# Fitting a nanobody to a FeoA family protein

This site on a FeoA family protein from Alphaproteobacteria mixes hydrocarbon with charge. Leucines and isoleucines lie among arginines and acidic residues, so a binder has to cover greasy surface without stranding the charges beside it. All structures and binding outcomes described here were computed, not measured.

Target sequence: MTARICLGDTPCGFCGTIAAITVDGAHNGIPPAEIERRLLELGFVEGARVEVLHEGPVGKDPIAVRVDNATIALRRREAMSILVV

Starting nanobody: QVQLVESGGGLVQPGGSLRLSCAASVFTVSYQDMAWFRQAPGKEREGVSWLSDIDGSTTYVDSVKDRFTISRHNANNTVYLQMNMLKPEDTAIYYCAASLFVAPGRGASSYDYWGQGTQVTVSS

Modelled complex:
Amino acid sequence: MTARICLGDTPCGFCGTIAAITVDGAHNGIPPAEIERRLLELGFVEGARVEVLHEGPVGKDPIAVRVDNATIALRRREAMSILVV
Amino acid sequence: QVQLVESGGGLVQPGGSLRLSCAASVFTVSYQDMAWFRQAPGKEREGVSWLSDIDGSTTYVDSVKDRFTISRHNANNTVYLQMNMLKPEDTAIYYCAASLFVAPGRGASSYDYWGQGTQVTVSS
């Protein structure tokens, strides 16, 4: 598996492995370091397995993501910081 | 850094109204899950009202339903809580809160950013 895609671009039912956390700038004015720290605290770390379980009715947003044994809701714009293979 | 500043509290008679304001810095209120909580003396902090950024939906604890209205005003980056038909049991410190990501629940532990609180006292 060599192609990297953003988790925020994946369809419901996607399964993969986190390759990197890449926060390209402030999200809604919130500093990138704070966003990265919070993603790491939630378990979004390199090598973790992820699965997109559900998506919301409005714009396919938010997505429910299983990371290891936790289920986390993310907006697709937030999930764009998570690269997967 | 992120700041939430509440205002608009005060002393009001039963049956009266107040509008609380929560001004946000750093982030835009239209892109975050926002909530109001309150804490009465000797009690745990409880959720009052919740506003979802994704669909704009609003939710209220049963004890304030049809009396309180949460809203946001994007031009001044402020969330409001309109409180009508106030009762003595609404007396509390009211807190504005925001979640960094989608709030996982409605409890206080689901929210990452907090204001200092504003006192609301409903008394004759």
């Amino acid at each position: 598996m060599t192609a990297r895609i953003c988790l925020g671009d994946t369809p419901c039912g996607f399964c993969g492995t986190i390759a990197a956390i890449t926060v390209d700038g402030a999200h809604n004015g919130i500093p990138p370091a704070e966003i990265e720290r919070r993603l790491l605290e939630l378990g979004f770390v390199e090598g973790a397995r992820v699965e997109v379980l559900h998506e919301g009715p409005v714009g396919k947003d938010p997505i429910a993501v299983r990371v290891d044994n936790a289920t986390i809701a993310l907006r697709r714009r937030e999930a764009m910081s998570i690269l997967v293979v | 850094q992120v700041q939430l500043v509440e205002s608009g509290g005060g002393l009001v008679q039963p049956g009266g109204s107040l509008r609380l304001s929560c001004a946000a810095s750093v982030f835009t209120v239209s892109y975050q899950d926002m909530a109001w909580f309150r804490q009465a003396p000797g009690k745990e902090r409880e959720g009052v009202s919740w506003l979802s950024d994704i669909d704009g939906s609003t939710t209220y604890v049963d004890s304030v339903k049809d009396r309180f209205t949460i809203s946001r005003h994007n031009a001044n980056n402020t969330v409001y809580l309109q409180m009508n038909m106030l009762k003595p049991e609404d007396t509390a410190i009211y807190y504005c809160a925001a979640s960094l990501f989608v709030a996982p629940g409605r409890g206080a532990s689901s929210y990452d950013y907090w204001g200092q609180g504003t006192q609301v006292t409903v008394s004759s």

Numbering is sequential along each chain and follows no antibody scheme. At the start, the nanobody's CDR1 lay along the target's N28 loop, CDR2 reached target P62 and R75, and CDR3 met the target's helices. Each step mutated the template, meaning the best design so far.

## Step 1: V26T and L100M

Against the starting design, V26T with L100M raised predicted affinity. In CDR3, M100 kept the leucine's contacts with target I30 and R38 and added target E34, which binder Y113 stopped packing against. In CDR1, valine had rested on target G29, whereas threonine only grazed the loop. Methionine's flexible reach may have helped, but neither mutation was tested alone. Both entered the template.

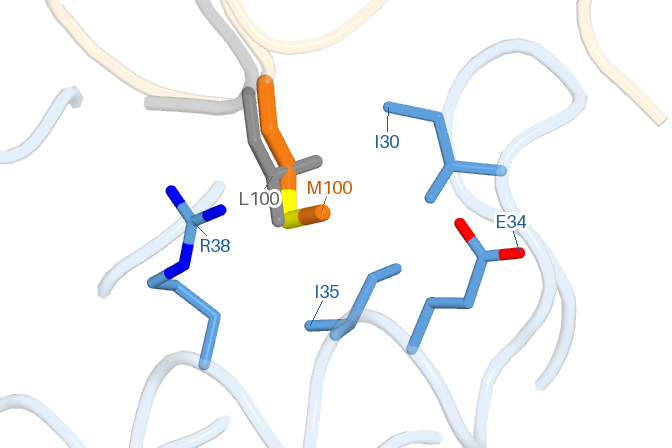
L100M beside target I30, E34, I35 and R38, with the old side chain gray, the new one orange and target residues blue. Only one of the repeated predictions is pictured each time, with dashes for its possible hydrogen bonds; some don't hold up in repeat predictions, and the text doesn't count them.

## Step 2: I54F and F101Y

According to the prediction, the I54F and F101Y variant bound far worse than the template. Binder I54 had touched target V58, D61 and P62, while binder F101 sat among target I35, R38, L39, L42, L74 and E78. No reliable pose emerged, so the extra bulk in CDR2 and the new hydroxyl in CDR3 both remained suspects.

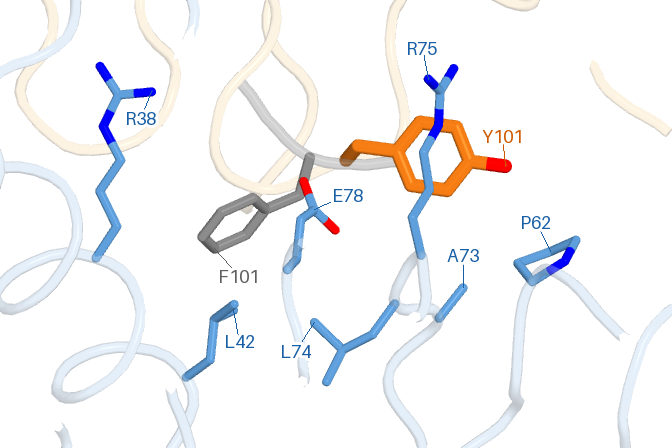
F101Y with target R38, L42, L74 and E78.

## Step 3: V102D

Given V102D, the nanobody was expected to fall far short of the template. The CDR3 valine had lain against target A73, L74 and R75, and the variant could not be placed with confidence. Despite the nearby arginine, a carboxylate probably cost too much to strip of water on this largely nonpolar strand.

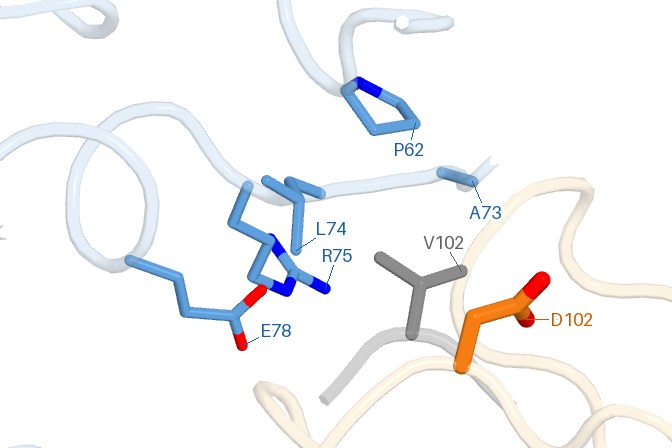
V102D with target A73, L74 and R75.

## Step 4: I54L

I54L made predicted binding weaker. Leucine kept target P62 but lost V58 and D61, and binder Q32 lost its hydrogen bond to target R77. Since the two side chains are isomers, shape seemed to matter more than greasiness.

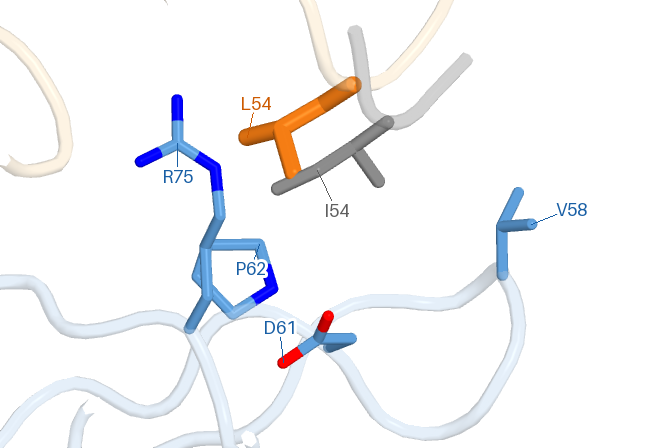
I54L with target V58, D61 and P62.

## Step 5: I54K

Once I54K was made, the modelled nanobody gripped more loosely than the template. Lysine also retained only target P62, forming no salt bridge with target D61. Like leucine, it lacks the branch near the backbone that may have let isoleucine span this patch.

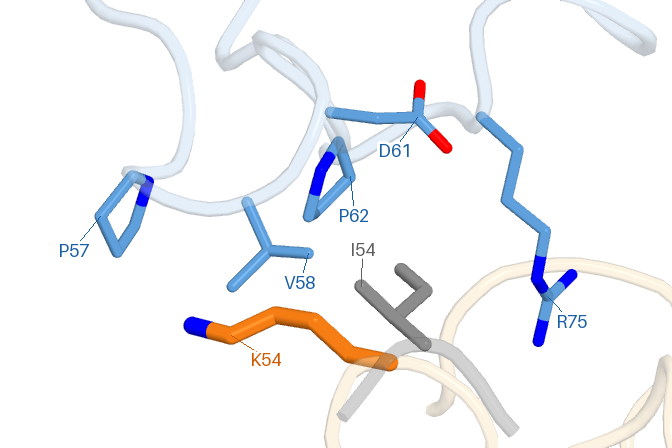
I54K with target V58, D61 and P62.

## Step 6: Y31M

For the Y31M variant, predicted binding improved. This CDR1 position kept its packing on target N28 and its backbone hydrogen bond to target R77, and methionine also lay against that arginine. A slimmer, nonaromatic side chain may have fitted more easily here. Y31M joined the template.

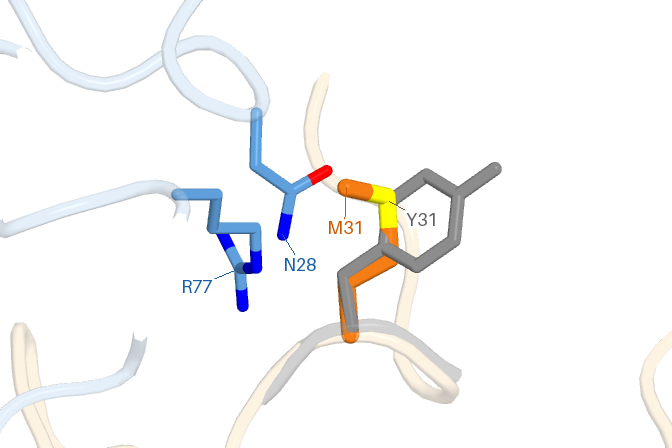
Y31M with target N28 and R77.

## Step 7: Y113D

Relative to the template, Y113D sharply lowered predicted affinity. The CDR3 tyrosine had covered target I30 and hydrogen-bonded to target E34. The variant's pose was uncertain, but aspartate would plausibly give up both roles and bring a negative charge near the glutamate.

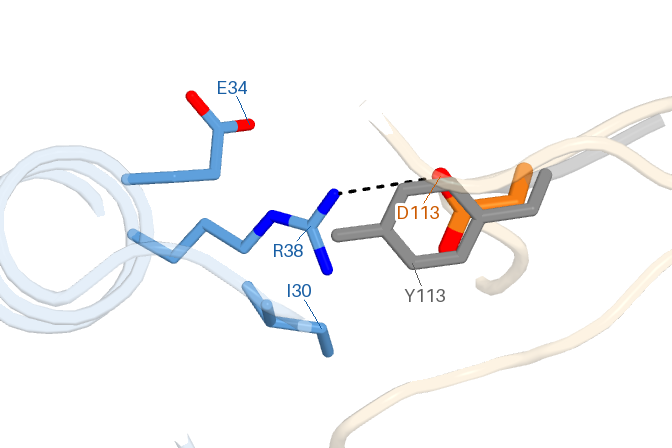
Y113D with target I30, E34 and R38.

## Step 8: T28S and F101K

The variant carrying T28S and F101K was predicted to bind much worse, with no dependable pose. Binder T28 had bonded to target N28 through its backbone, which serine could in principle preserve. Putting lysine among the target's leucines, beside target R38, was the likelier cause, though the pairing left that unproven.

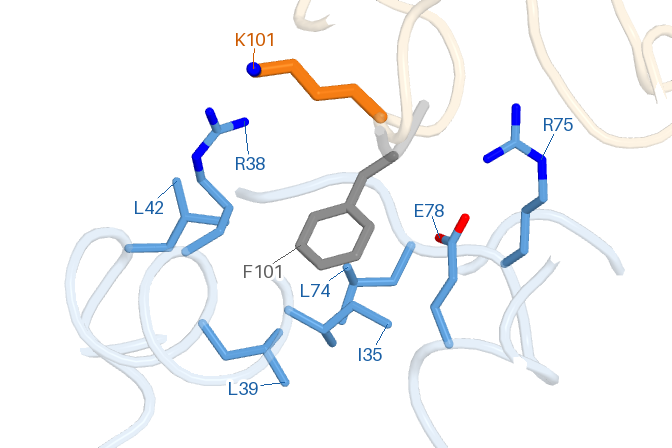
F101K, laid onto the earlier design's pose, with target I35, R38, L39, L42 and L74.

## Step 9: Q32S and Y113W

With Q32S and Y113W, the nanobody was expected to trail the template by a wide margin. In CDR1, serine kept the hydrogen bond to target N28 but not the one to R77. Tryptophan still covered target I30 but made no bond to E34. Binder F101 also lost target L74, and binder V102 lost target P62. The missing hydrogen bonds may have loosened the fit, but blame could not be divided.

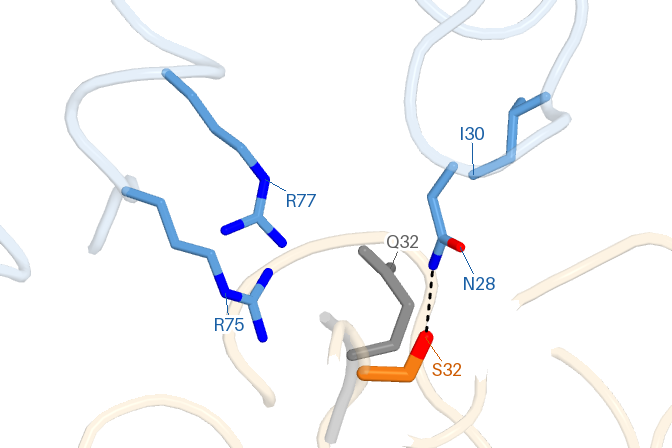
Q32S with target N28, I30, R75 and R77.

## Step 10: F101S and D112E

F101S with D112E made computed binding far weaker, and no convincing complex formed. Serine would leave most of the phenylalanine's space empty, while the longer glutamate might disturb the salt bridge from binder D112 to target R38. Either CDR3 change could have contributed.

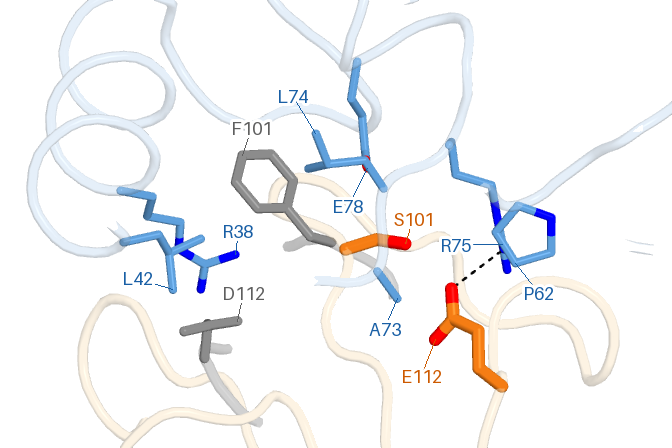
F101S and D112E with target R38, L42, L74 and E78.

## Step 11: V102M

With V102M in place, the predicted grip was looser than the template's. Methionine kept target P62, A73 and R75 but lost L74, as did binder F101. Binder I54 traded target D61 and P62 for R75. The longer side chain apparently displaced its neighbours, suggesting that this position needed compactness as well as hydrophobicity.

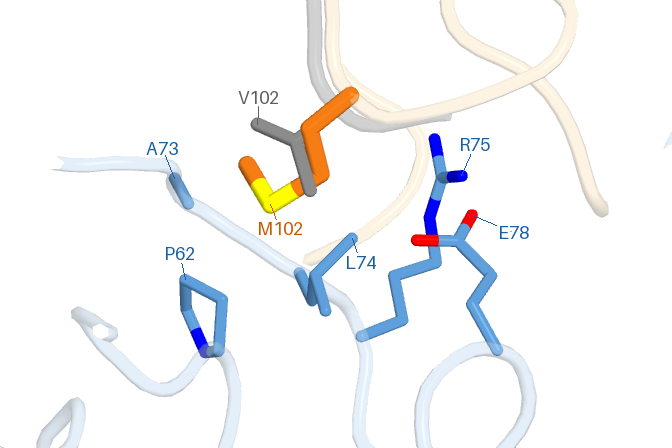
V102M with target P62, A73, L74 and R75.

## Step 12: F101N

For F101N, predicted binding deteriorated greatly, and the nanobody found no well-defined position. This mutation isolated the phenylalanine's role. A small polar amide presumably could not replace a ring packed against target I35, L39, L42 and L74, a reading consistent with the paired variants that put a hydroxyl or a charge here.

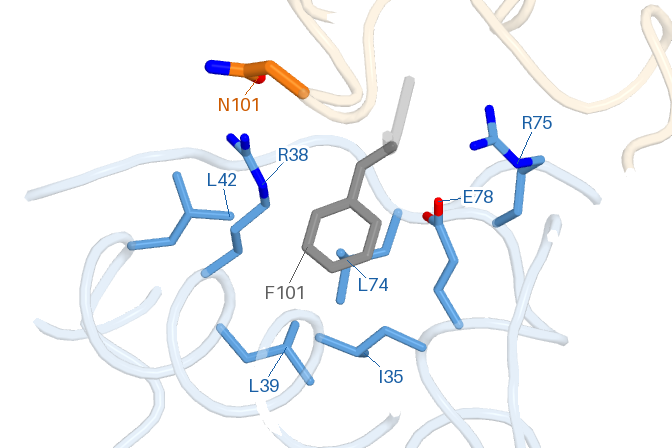
F101N with target I35, L39, L42 and L74.

## Step 13: F27L

F27L kept predicted affinity near the template's. In CDR1, leucine only brushed target N28, where phenylalanine had packed. Meanwhile binder V2 gained contact with target I30, and binder Q32 with target N28, perhaps compensating. The ring seemed dispensable, but with no gain the template kept F27.

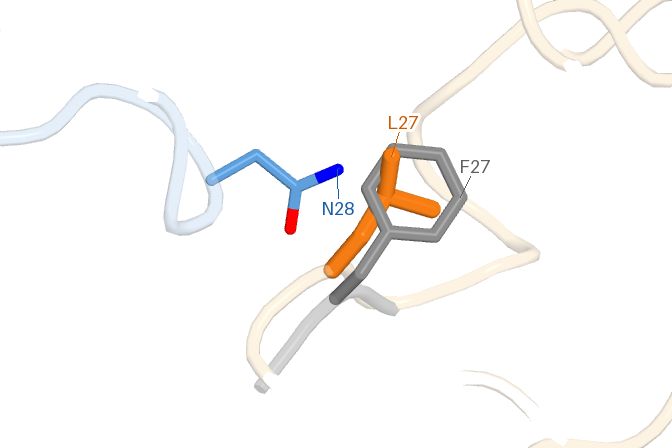
F27L with target N28.

## Step 14: D53Y and I54R

According to the prediction, D53Y with I54R bound far worse and gave no trustworthy pose. These CDR2 mutations removed the acid that paired with target R75 and replaced the well-fitted isoleucine with a long cation. Both were plausible liabilities, and their effects were not separated.

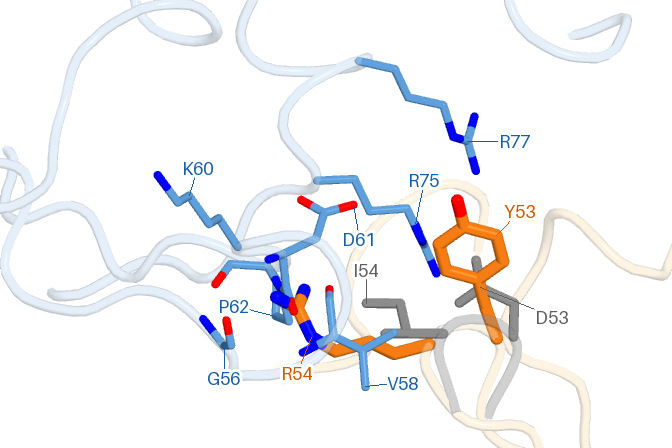
D53Y and I54R, laid onto the earlier design's pose, with target V58, D61, P62 and R75.

## Step 15: M31L

Given M31L, the nanobody was expected to roughly equal the template. Leucine kept target N28 and the backbone bond to target R77, but no longer packed on that arginine. Binder V2 gained target I30, while binder V102 lost target P62. Methionine's advantage over tyrosine therefore probably did not rest on the R77 packing alone. M31 stayed.

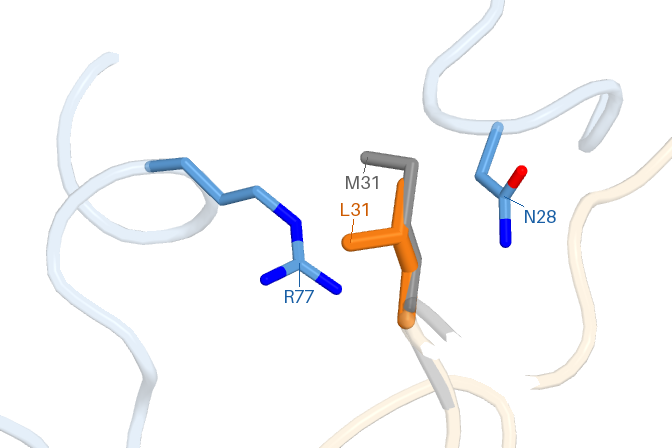
M31L with target N28 and R77.

## Step 16: F27W

F27W made modelled binding much weaker. Tryptophan added target I30 to the N28 contact, and binder I54 gained target R75. However, binder T28 lost its backbone hydrogen bond to target N28, and binder Q32 lost its bonds to target N28 and R77. The larger ring seemingly pushed CDR1 out of register, which the extra packing did not repay.

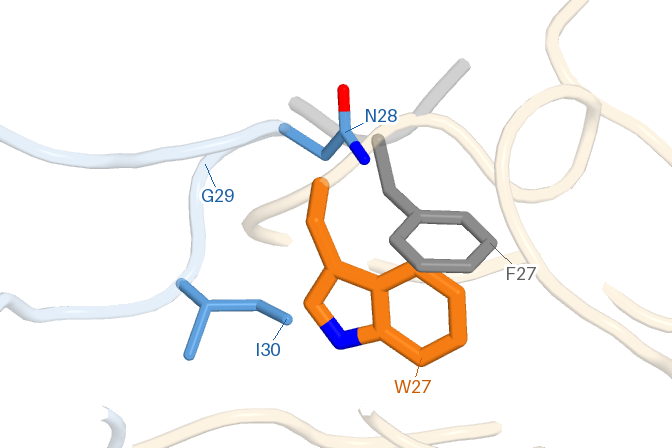
F27W with target N28, G29 and I30.

## Step 17: F27H and Y113N

Once F27H and Y113N were made, the predicted grip was far looser and the pose unresolved. Histidine put a polar ring where phenylalanine had met target N28, and asparagine was probably too short to both cover target I30 and reach E34. The earlier Y113D result pointed toward the lost tyrosine, without clearing the histidine.

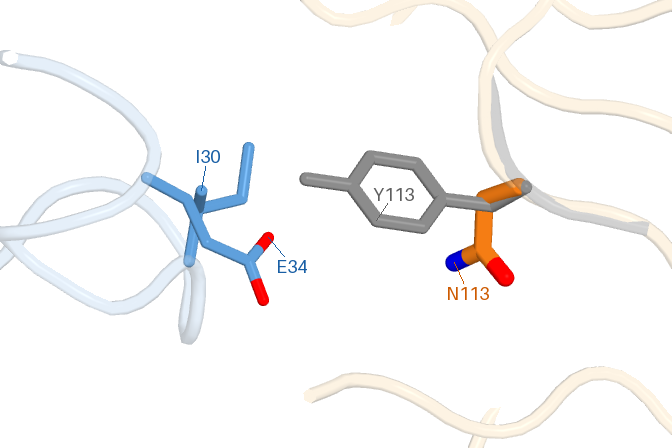
Y113N, laid onto the earlier design's pose, with target I30 and E34.

## The resulting design

The best design came from step 6 and carried V26T, Y31M and L100M. It was predicted to bind far better than the starting nanobody, with moderate confidence in the modelled interface.

Final nanobody: QVQLVESGGGLVQPGGSLRLSCAASTFTVSMQDMAWFRQAPGKEREGVSWLSDIDGSTTYVDSVKDRFTISRHNANNTVYLQMNMLKPEDTAIYYCAASMFVAPGRGASSYDYWGQGTQVTVSS

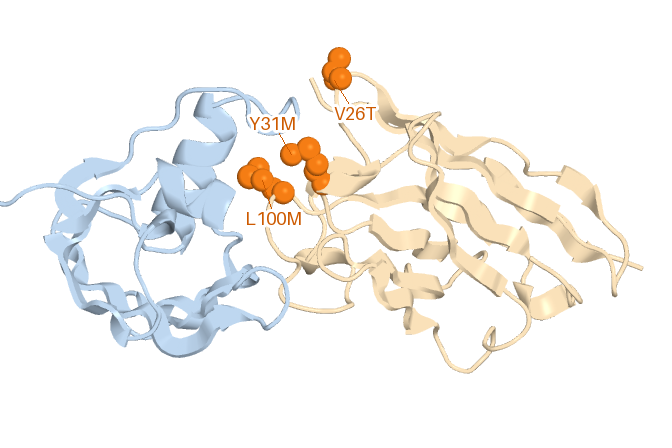
The final complex, with the target pale blue, the binder pale orange and side chains differing from the start as orange spheres.

## What this target wants

The predictions favored a hydrophobic core built from CDR3: phenylalanine at binder position 101 against target I35, L39, L42 and L74, with compact valine at 102 on the adjoining strand. Isoleucine suited binder position 54, spanning target V58, D61 and P62, and tyrosine suited 113, covering target I30 while bonding to E34. Binder position 31 did best with methionine or leucine, while methionine at 100 was supported only together with V26T.

Around that core, the favored design paired binder D33 and D53 with target R75, and binder D112 with target R38, although these salt bridges were never tested singly. Binder T28, M31 and Q32 supplied hydrogen bonds to target N28 and R77. The predictions argued against polar or charged replacements at binder positions 101 and 102, aspartate at 113, leucine or lysine at 54, and added bulk at 27 or 102.